Researcher: What surface does this nanobody cover on its target, an EfeO-type cupredoxin-like domain-containing protein from Euryarchaeota? Both chains are numbered sequentially, with no antibody scheme.

The target is: MTPDTAAAQAARSVTINIVAVDMAFDTDTITVPAGAEVTINLDNQDDSVPHNVSFYTDSSAARAIFIGDLITGPDKVTQTFTAPAEPGTYFFQCDVHPFMSGAFIVE

The starting nanobody is: QVQLQESGGGLVQPGGSLRLSCAASGSFSRLDAMGWYRQAPGKQRELVAAISDNGYTGYADSVKGRFTISRDNAKNTVYLQMNSLKPEDTAVYYCTAITSSEDERYWGQGTQVTVSS

Structure prediction before any mutation:
């Protein structure tokens, strides 16, 4: 371990498993450490329906954090991105389905 | 990079119809989804409709049954047919597109739709 604990924590990794089924995500909240390397495992169980999980600063979608791949169910995808360095409440959604969304909490 | 150009906005009476178009141009391999958001005065921008590259569509409840989204992949163009327009549909309508290969969402400059007597 180096004496720089902040640098070690900036290299933290977290894995989030999320399921899309019946036009809904199985959670309304995703929580990760600030600056973490986030691995998203999306399991799309909706036959012939495309879903993704994308992350934005708020529900307007004006500022993207990460745009997830659209996959047509049944299918799975694993993707990785870096969480914001600034703690706060952000937003995640499926880009093709209004109201499939939730809070992306960075702490 | 993707540029999006909307057209077709305007002033229309309640119960009327408008058709919005949005053409994508620039350097891209594939647009995975295209769609429309809108922003009414004093409100936050909201998703209206989206269409995937394989033709699956999604609509906000407030427009379902009145609006139809379609796309012409050969022209990289998305359309929004808006029927039975209400004053509540008054907003700036923004075309949007996403690319998985570029990890980006693109926006047009917006086109005004006004539904008024």
């Amino acid at each position: 371990m180096t004496p720089d604990t902040a640098a070690a924590q900036a290299a933290r990794s977290v894995t989030i498993n999320i399921v899309a089924v019946d036009m809904a995500f199985d959670t309304d909240t995703i929580t990760v450490p600030a600056g973490a390397e986030v691995t998203i495992n999306l399991d799309n169980q909706d036959d012939s329906v495309p879903h993704n999980v994308s992350f934005y600063t708020d529900s307007s979608a004006a500022r993207a954090i990460f745009i997830g791949d659209l996959i047509t169910g049944p299918d799975k995808v694993t993707q990785t991105f870096t969480a914001p360095a600034e703690p706060g409440t952000y937003f995640f959604q499926c880009d093709v389905h209004p109201f499939m969304s939730g809070a992306f909490i960075v702490e | 990079q993707v540029q999006l150009q909307e057209s077709g906005g305007g002033l229309v009476q309640p119960g009327g119809s408008l058709r919005l178009s949005c053409a994508a141009s620039g350097s891209f391999s594939r647009l995975d989804a295209m769609g429309w958001y809108r922003q009414a005065p004093g409100k936050q921008r909201e998703l209206v409709a989206a269409i995937s590259d394989n033709g699956y569509t999604g609509y906000a409840d407030s427009v379902k049954g009145r609006f139809t989204i379609s796309r012409d992949n050969a022209k990289n163009t998305v359309y929004l047919q808006m029927n039975s327009l209400k004053p509540e549909d008054t907003a700036v309508y923004y075309c949007t597109a996403i690319t998985s290969s570029e990890d980006e969402r693109y926006w047009g400059q917006g086109t005004q739709v006004t539904v008024s007597s």

Modeller: It covers a patch of strands and loops. The target's V49, P50, F66 and I67 offer hydrophobic surface, beside a loop running from acidic D95 through V96, H97 and P98 to F99. The binder's CDR2 and CDR3 meet this area, while its framework reaches the target's S60 to A62 and the far end of that loop. Every structure and binding outcome here is computed from a model of the complex, not measured.

Researcher: What does the replacement A50L do in the binder's CDR2?

Modeller: It is predicted to impair binding severely. Alanine rests against the target's V96, whereas the leucine design yields no reliable pose. The larger side chain probably lacks room.

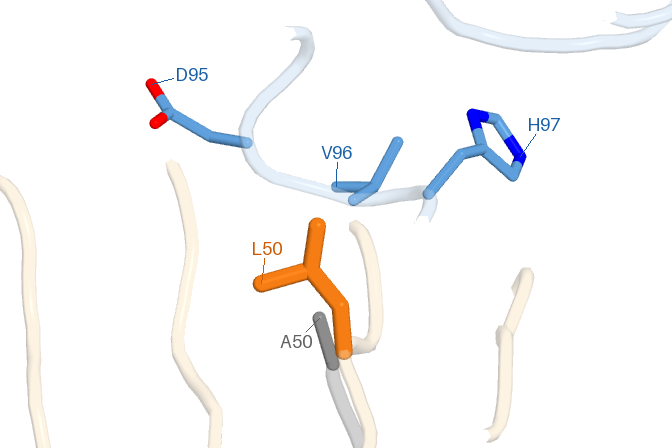
A50L is overlaid on the earlier pose near the target's D95, V96 and H97, with the old side chain gray, the new one orange and target residues blue. Throughout, dashed lines are the polar contacts of just the one model drawn; a bond that most other predictions lack is treated as absent in the text.

Researcher: And Y56I, also in CDR2?

Modeller: Predicted binding is essentially unchanged. The binder's tyrosine lies against the target's V49, P50 and H97, while isoleucine only grazes V49 and H97. The binder's D103 also loses its hydrogen bond to the target's I67 backbone. These losses cost surprisingly little, but the starting design remains the running best.

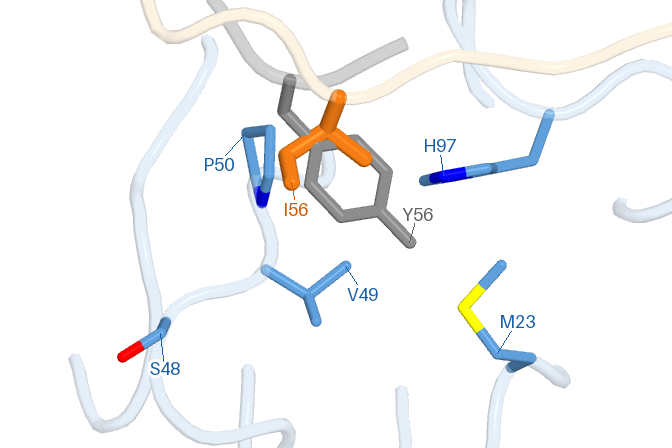
Y56I is shown with the target's V49, P50 and H97.

Researcher: What about G58I?

Modeller: The modelled interface deteriorates sharply. This CDR2 glycine just brushes the target's V96 and P98, and with isoleucine no dependable pose emerges. A branched side chain may crowd that loop or strain the binder's backbone.

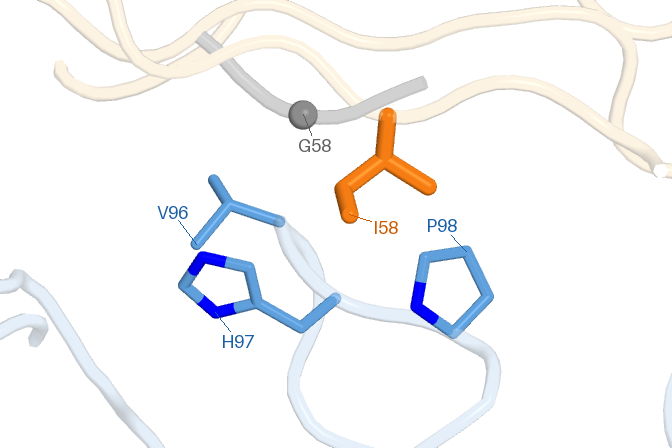
G58I is shown with the target's V96, H97 and P98.

Researcher: How does Y56R fare?

Modeller: The modelled interaction holds about level, so the running best stands. Arginine keeps the contact with the target's P50 and trades those with V49 and H97 for a hydrogen bond to the S48 backbone. This position seems to accept quite different chemistries.

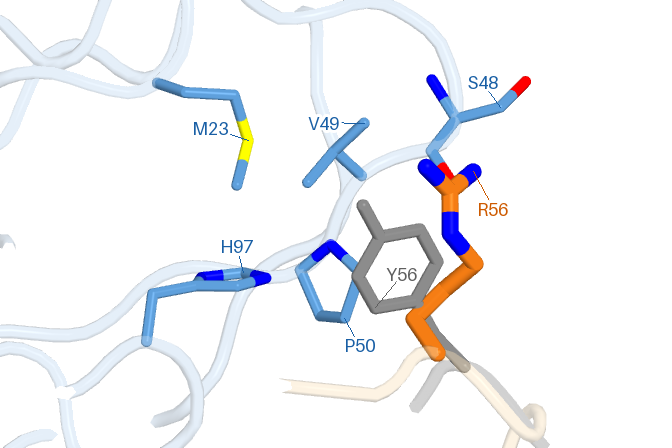
Y56R is shown with the target's S48, V49, P50 and H97.

Researcher: What happens with R105G in CDR3?

Modeller: It is a far poorer predicted binder. Arginine forms a salt bridge with the target's D95, and both leans on and hydrogen-bonds to the target's Y56. Glycine loses all this and merely skims the target's I67, while the binder's Q44 leaves the target's S60. Arginine's reach and positive charge appear well suited here.

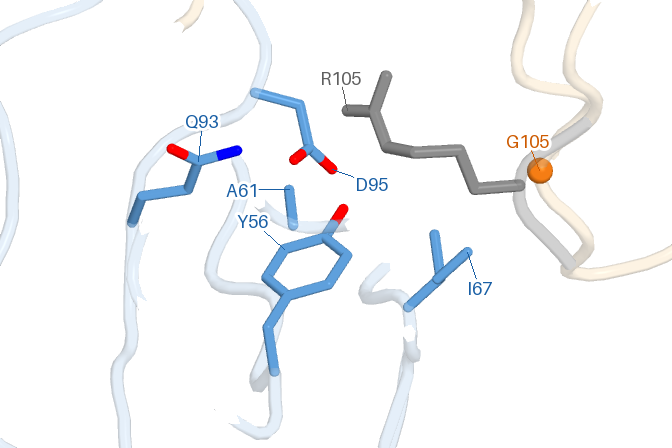
R105G is shown with the target's Y56, I67 and D95.

Researcher: And D103N?

Modeller: It is predicted to improve binding and becomes the running best. Like aspartate, this CDR3 asparagine sits against the target's F66 and hydrogen-bonds to the I67 backbone, while the binder's Q44 loses touch with the target's S60. Those contacts don't explain the gain. Possibly a neutral amide is easier to bury than a carboxylate on a surface that already carries acidic residues.

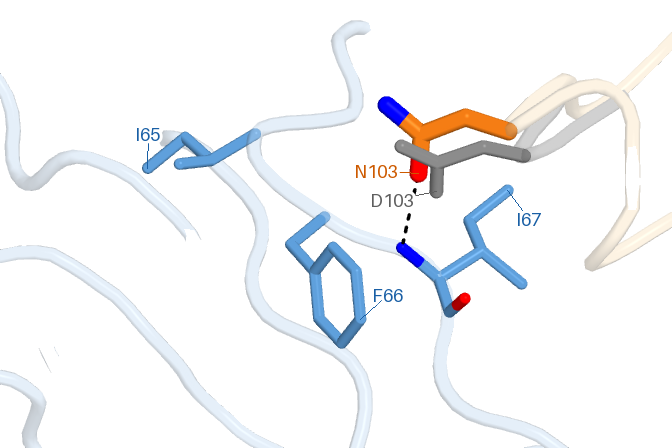
D103N is shown with the target's I65, F66 and I67.

Researcher: With that carried forward, what does I98V do?

Modeller: The modelled interaction gets weaker. The binder's CDR3 isoleucine fits against the target's I67 and D95, but valine, one carbon smaller, hardly reaches D95. The binder's Y56 also loses the target's H97, although Q44 regains the target's S60. Isoleucine probably fills this space more completely.

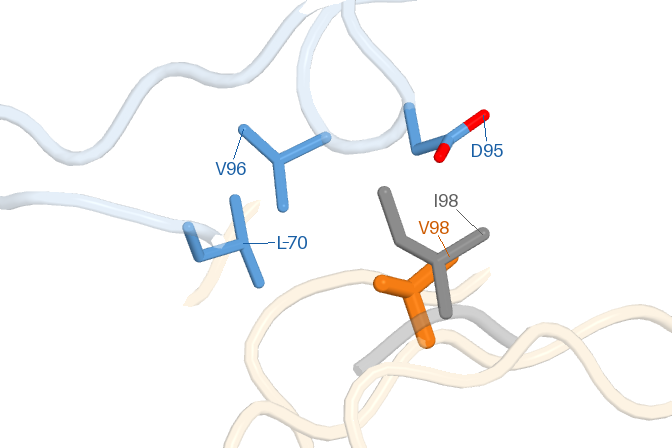
I98V is shown with the target's L70, D95 and V96, with the old binder overlaid on the new pose.

Researcher: What does A50L do on the current running best?

Modeller: It is predicted to diminish binding greatly. Leucine touches the target's D95 as well as V96, which alanine already met, and the binder's Y56 gains a hydrogen bond to the target's H97. More contact need not mean a better fit: the bulk may crowd the loop or shield D95 from water.

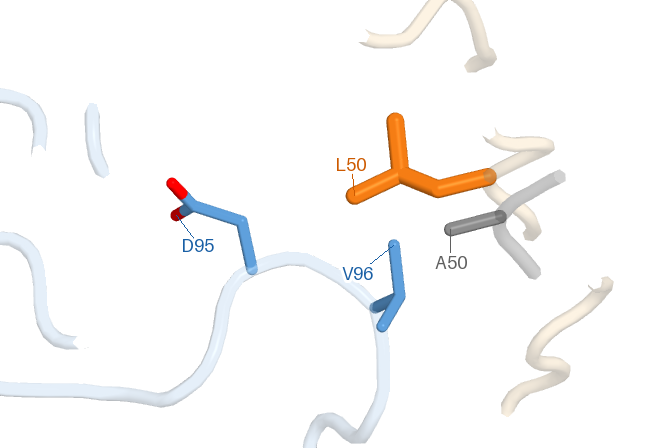
A50L is shown with the target's D95 and V96.

Researcher: How about Y59T and R105Y together?

Modeller: The modelled interface deteriorates badly. The binder's position 59 shifts its faint contact from the target's P98 to F99. Tyrosine at 105 lies against the target's Y56 and A61, but lacks arginine's hydrogen bond and its salt bridge to D95. The binder's Y56 and S100 also lose the target's V49 and D69, respectively. The missing salt bridge is a plausible cause, as with R105G, though this design cannot separate the replacements.

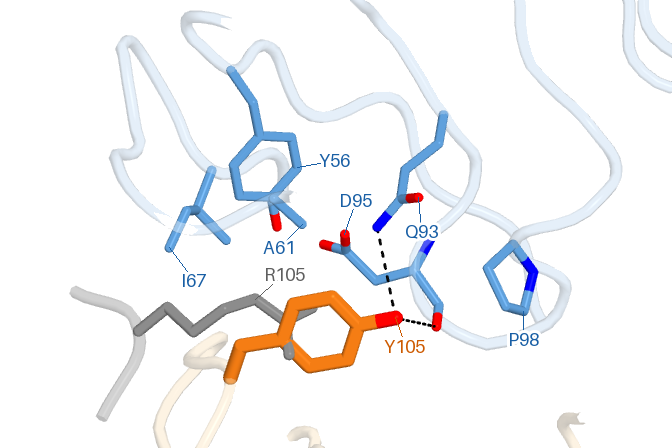
R105Y is shown with the target's Y56, A61 and D95.

Researcher: And Y56R with I98L?

Modeller: That pair makes a poorer predicted binder. Arginine again meets the target's P50 and S48 backbone in place of tyrosine's broader contact. Leucine keeps the target's D95 but loses I67, and the binder's Q44 regains the target's S60. Y56R alone was neutral in the starting design, so suspicion falls on leucine's different branching, although I98L is not tested alone.

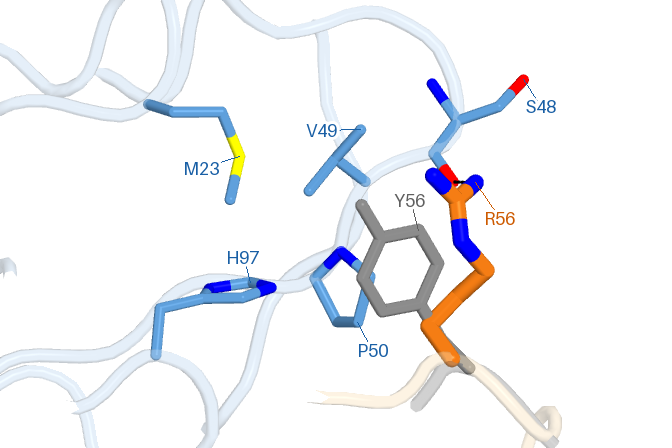
Y56R is shown with the target's S48, P50 and H97.

Researcher: What does Y59N do?

Modeller: Predicted binding scarcely moves. Tyrosine and asparagine at this CDR2 position both only brush the target's P98, so the ring seems dispensable. The binder's N103 gains a hydrogen bond to the target's I65 backbone, but the running best stays as it is.

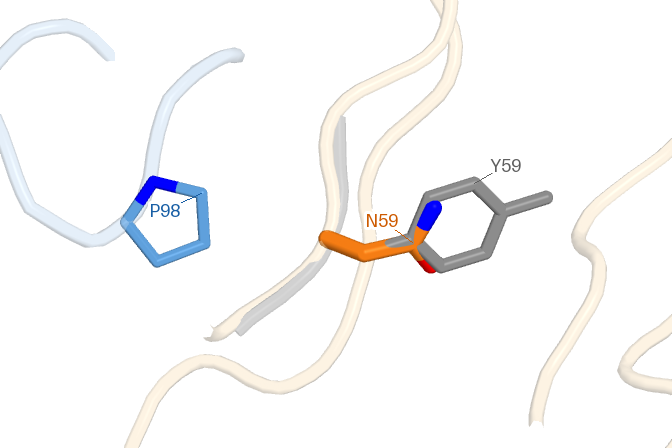
Y59N is shown with the target's P98.

Researcher: And Y59L?

Modeller: It is predicted to boost binding and becomes the running best. Leucine makes the same marginal contact with the target's P98 as tyrosine, and the binder's D61 loses the target's F99. The contacts offer no explanation, so the benefit may be indirect.

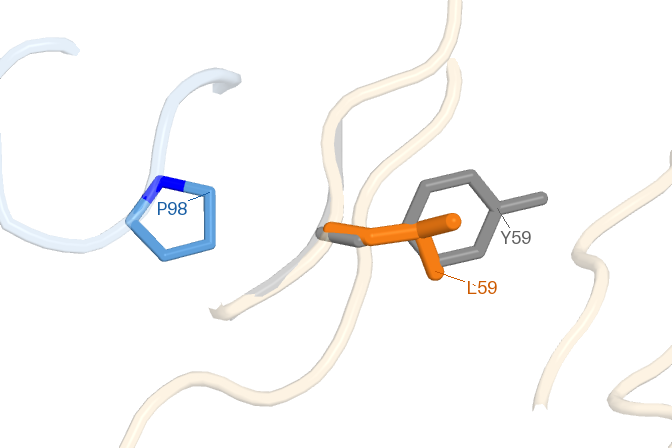
Y59L is shown with the target's P98.

Researcher: What about A33W in CDR1?

Modeller: The modelled interaction gets much weaker. Alanine lightly touches the target's L70 and V96, whereas tryptophan presses on D95 and V96. The binder's Y37 and Q44 gain contacts with the target's S60 and D58, respectively. However, the binder's A60 leaves the target's P98, and its S100 loses the target's I67 and a hydrogen bond to D69. The large ring probably forces the binder to shift.

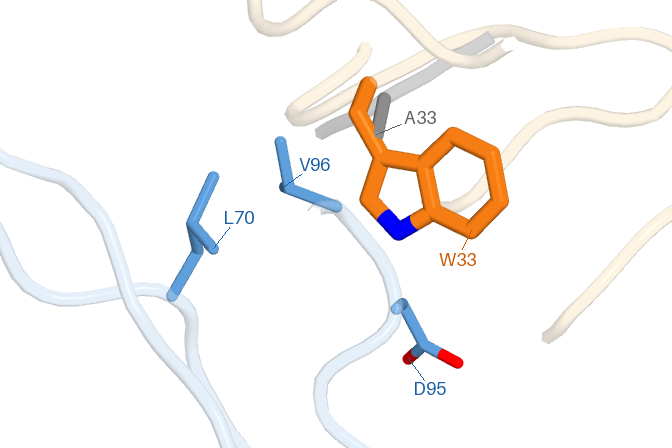
A33W is shown with the target's L70, D95 and V96.

Researcher: How do A50Y and E104D fare together?

Modeller: They are predicted to impair binding heavily. Tyrosine meets the target's V96, as alanine does, and either acid at the binder's position 104 just skims the target's I67. The framework contacts rearrange: the binder's Y37 and Q44 gain the target's S60, Q44 hydrogen-bonds to the target's D58, and the binder's A60 loses P98. Given the A50L designs, bulk at 50 is the likelier cause, but E104D may contribute.

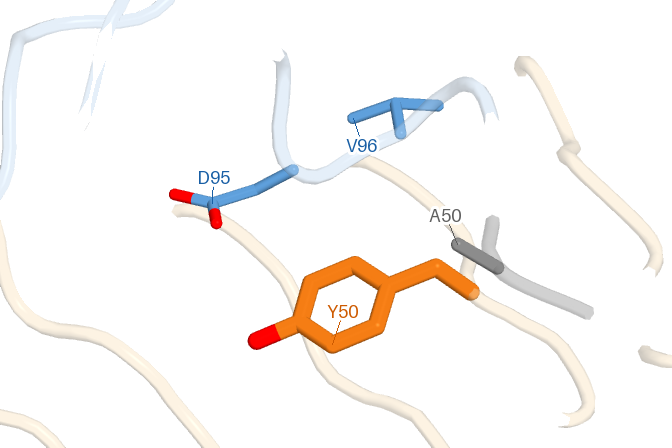
A50Y is shown with the target's D95 and V96.

Researcher: And S52T with T99S?

Modeller: The modelled interface improves, and both replacements enter the running best. The binder's serine 52 only grazes the target's P50, L70 and V96, while threonine settles against V96. At the binder's position 99, both side chains stay at the fringe of the target's I67. Threonine's extra methyl at 52 plausibly fills a small gap, but neither replacement can be credited alone.

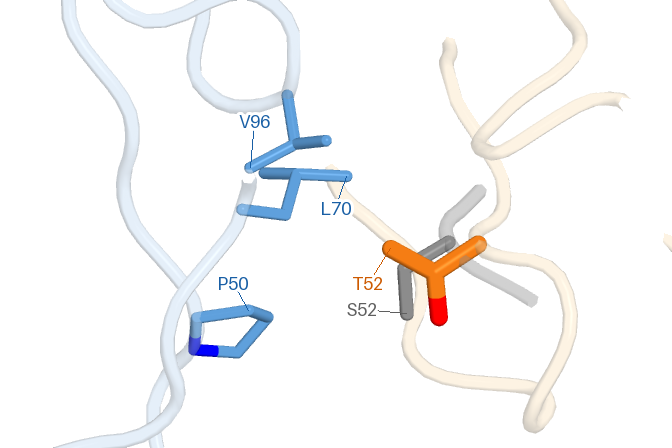
S52T is shown with the target's P50, L70 and V96.

Researcher: What does L59V do?

Modeller: It is an about equally good predicted binder, so leucine stays. Both side chains make only glancing contact with the target's P98, and the exact aliphatic shape seems to matter little.

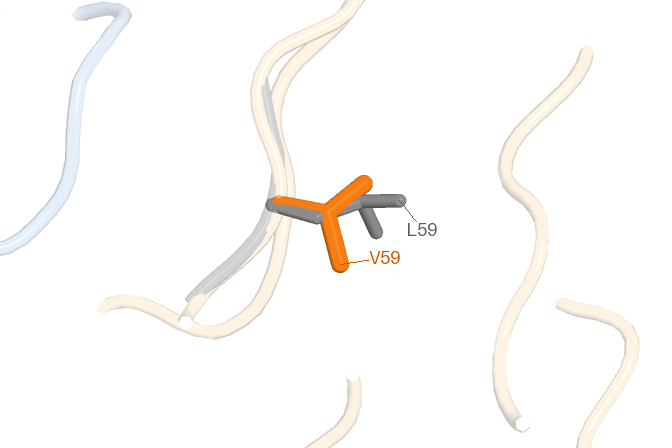
L59V is shown, with no target residue close enough to be drawn.

Researcher: Which design is best overall?

Modeller: The one carrying S52T, Y59L, T99S and D103N. It is a far better predicted binder than the start, with a confidently modelled interface.

Its sequence is: QVQLQESGGGLVQPGGSLRLSCAASGSFSRLDAMGWYRQAPGKQRELVAAITDNGYTGLADSVKGRFTISRDNAKNTVYLQMNSLKPEDTAVYYCTAISSSENERYWGQGTQVTVSS

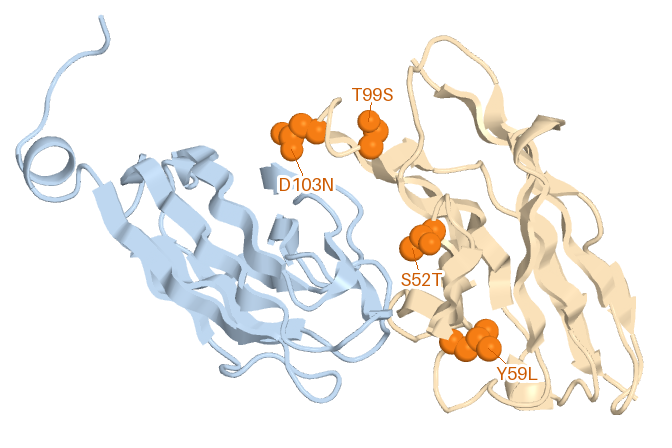
The final complex has the target in pale blue, the binder in pale orange and the side chains that differ from the start as orange spheres.

Researcher: So what does this target want from a binder?

Modeller: In CDR3, the predictions favor arginine at 105 to pair with the target's D95 and Y56, isoleucine at 98 against the target's I67 and D95, and neutral asparagine at 103 along the target's I65 to I67 backbone. The binder's S100 adds a hydrogen bond to the target's D69. In the framework, Y37 hydrogen-bonds to the target's Q93, R45 and W107 cover the target's S60 to A62, and L47 and A60 meet P98, though none of these is varied.

Around the target's V96, the predictions favor small binder side chains: alanine at 33 and 50, glycine at 58, and threonine at 52, which arrives together with serine at 99. The binder's position 56 is tolerant, and leucine or valine suits 59. The predictions argue against adding bulk at 33, 50 or 58, shortening isoleucine 98, or giving up arginine 105.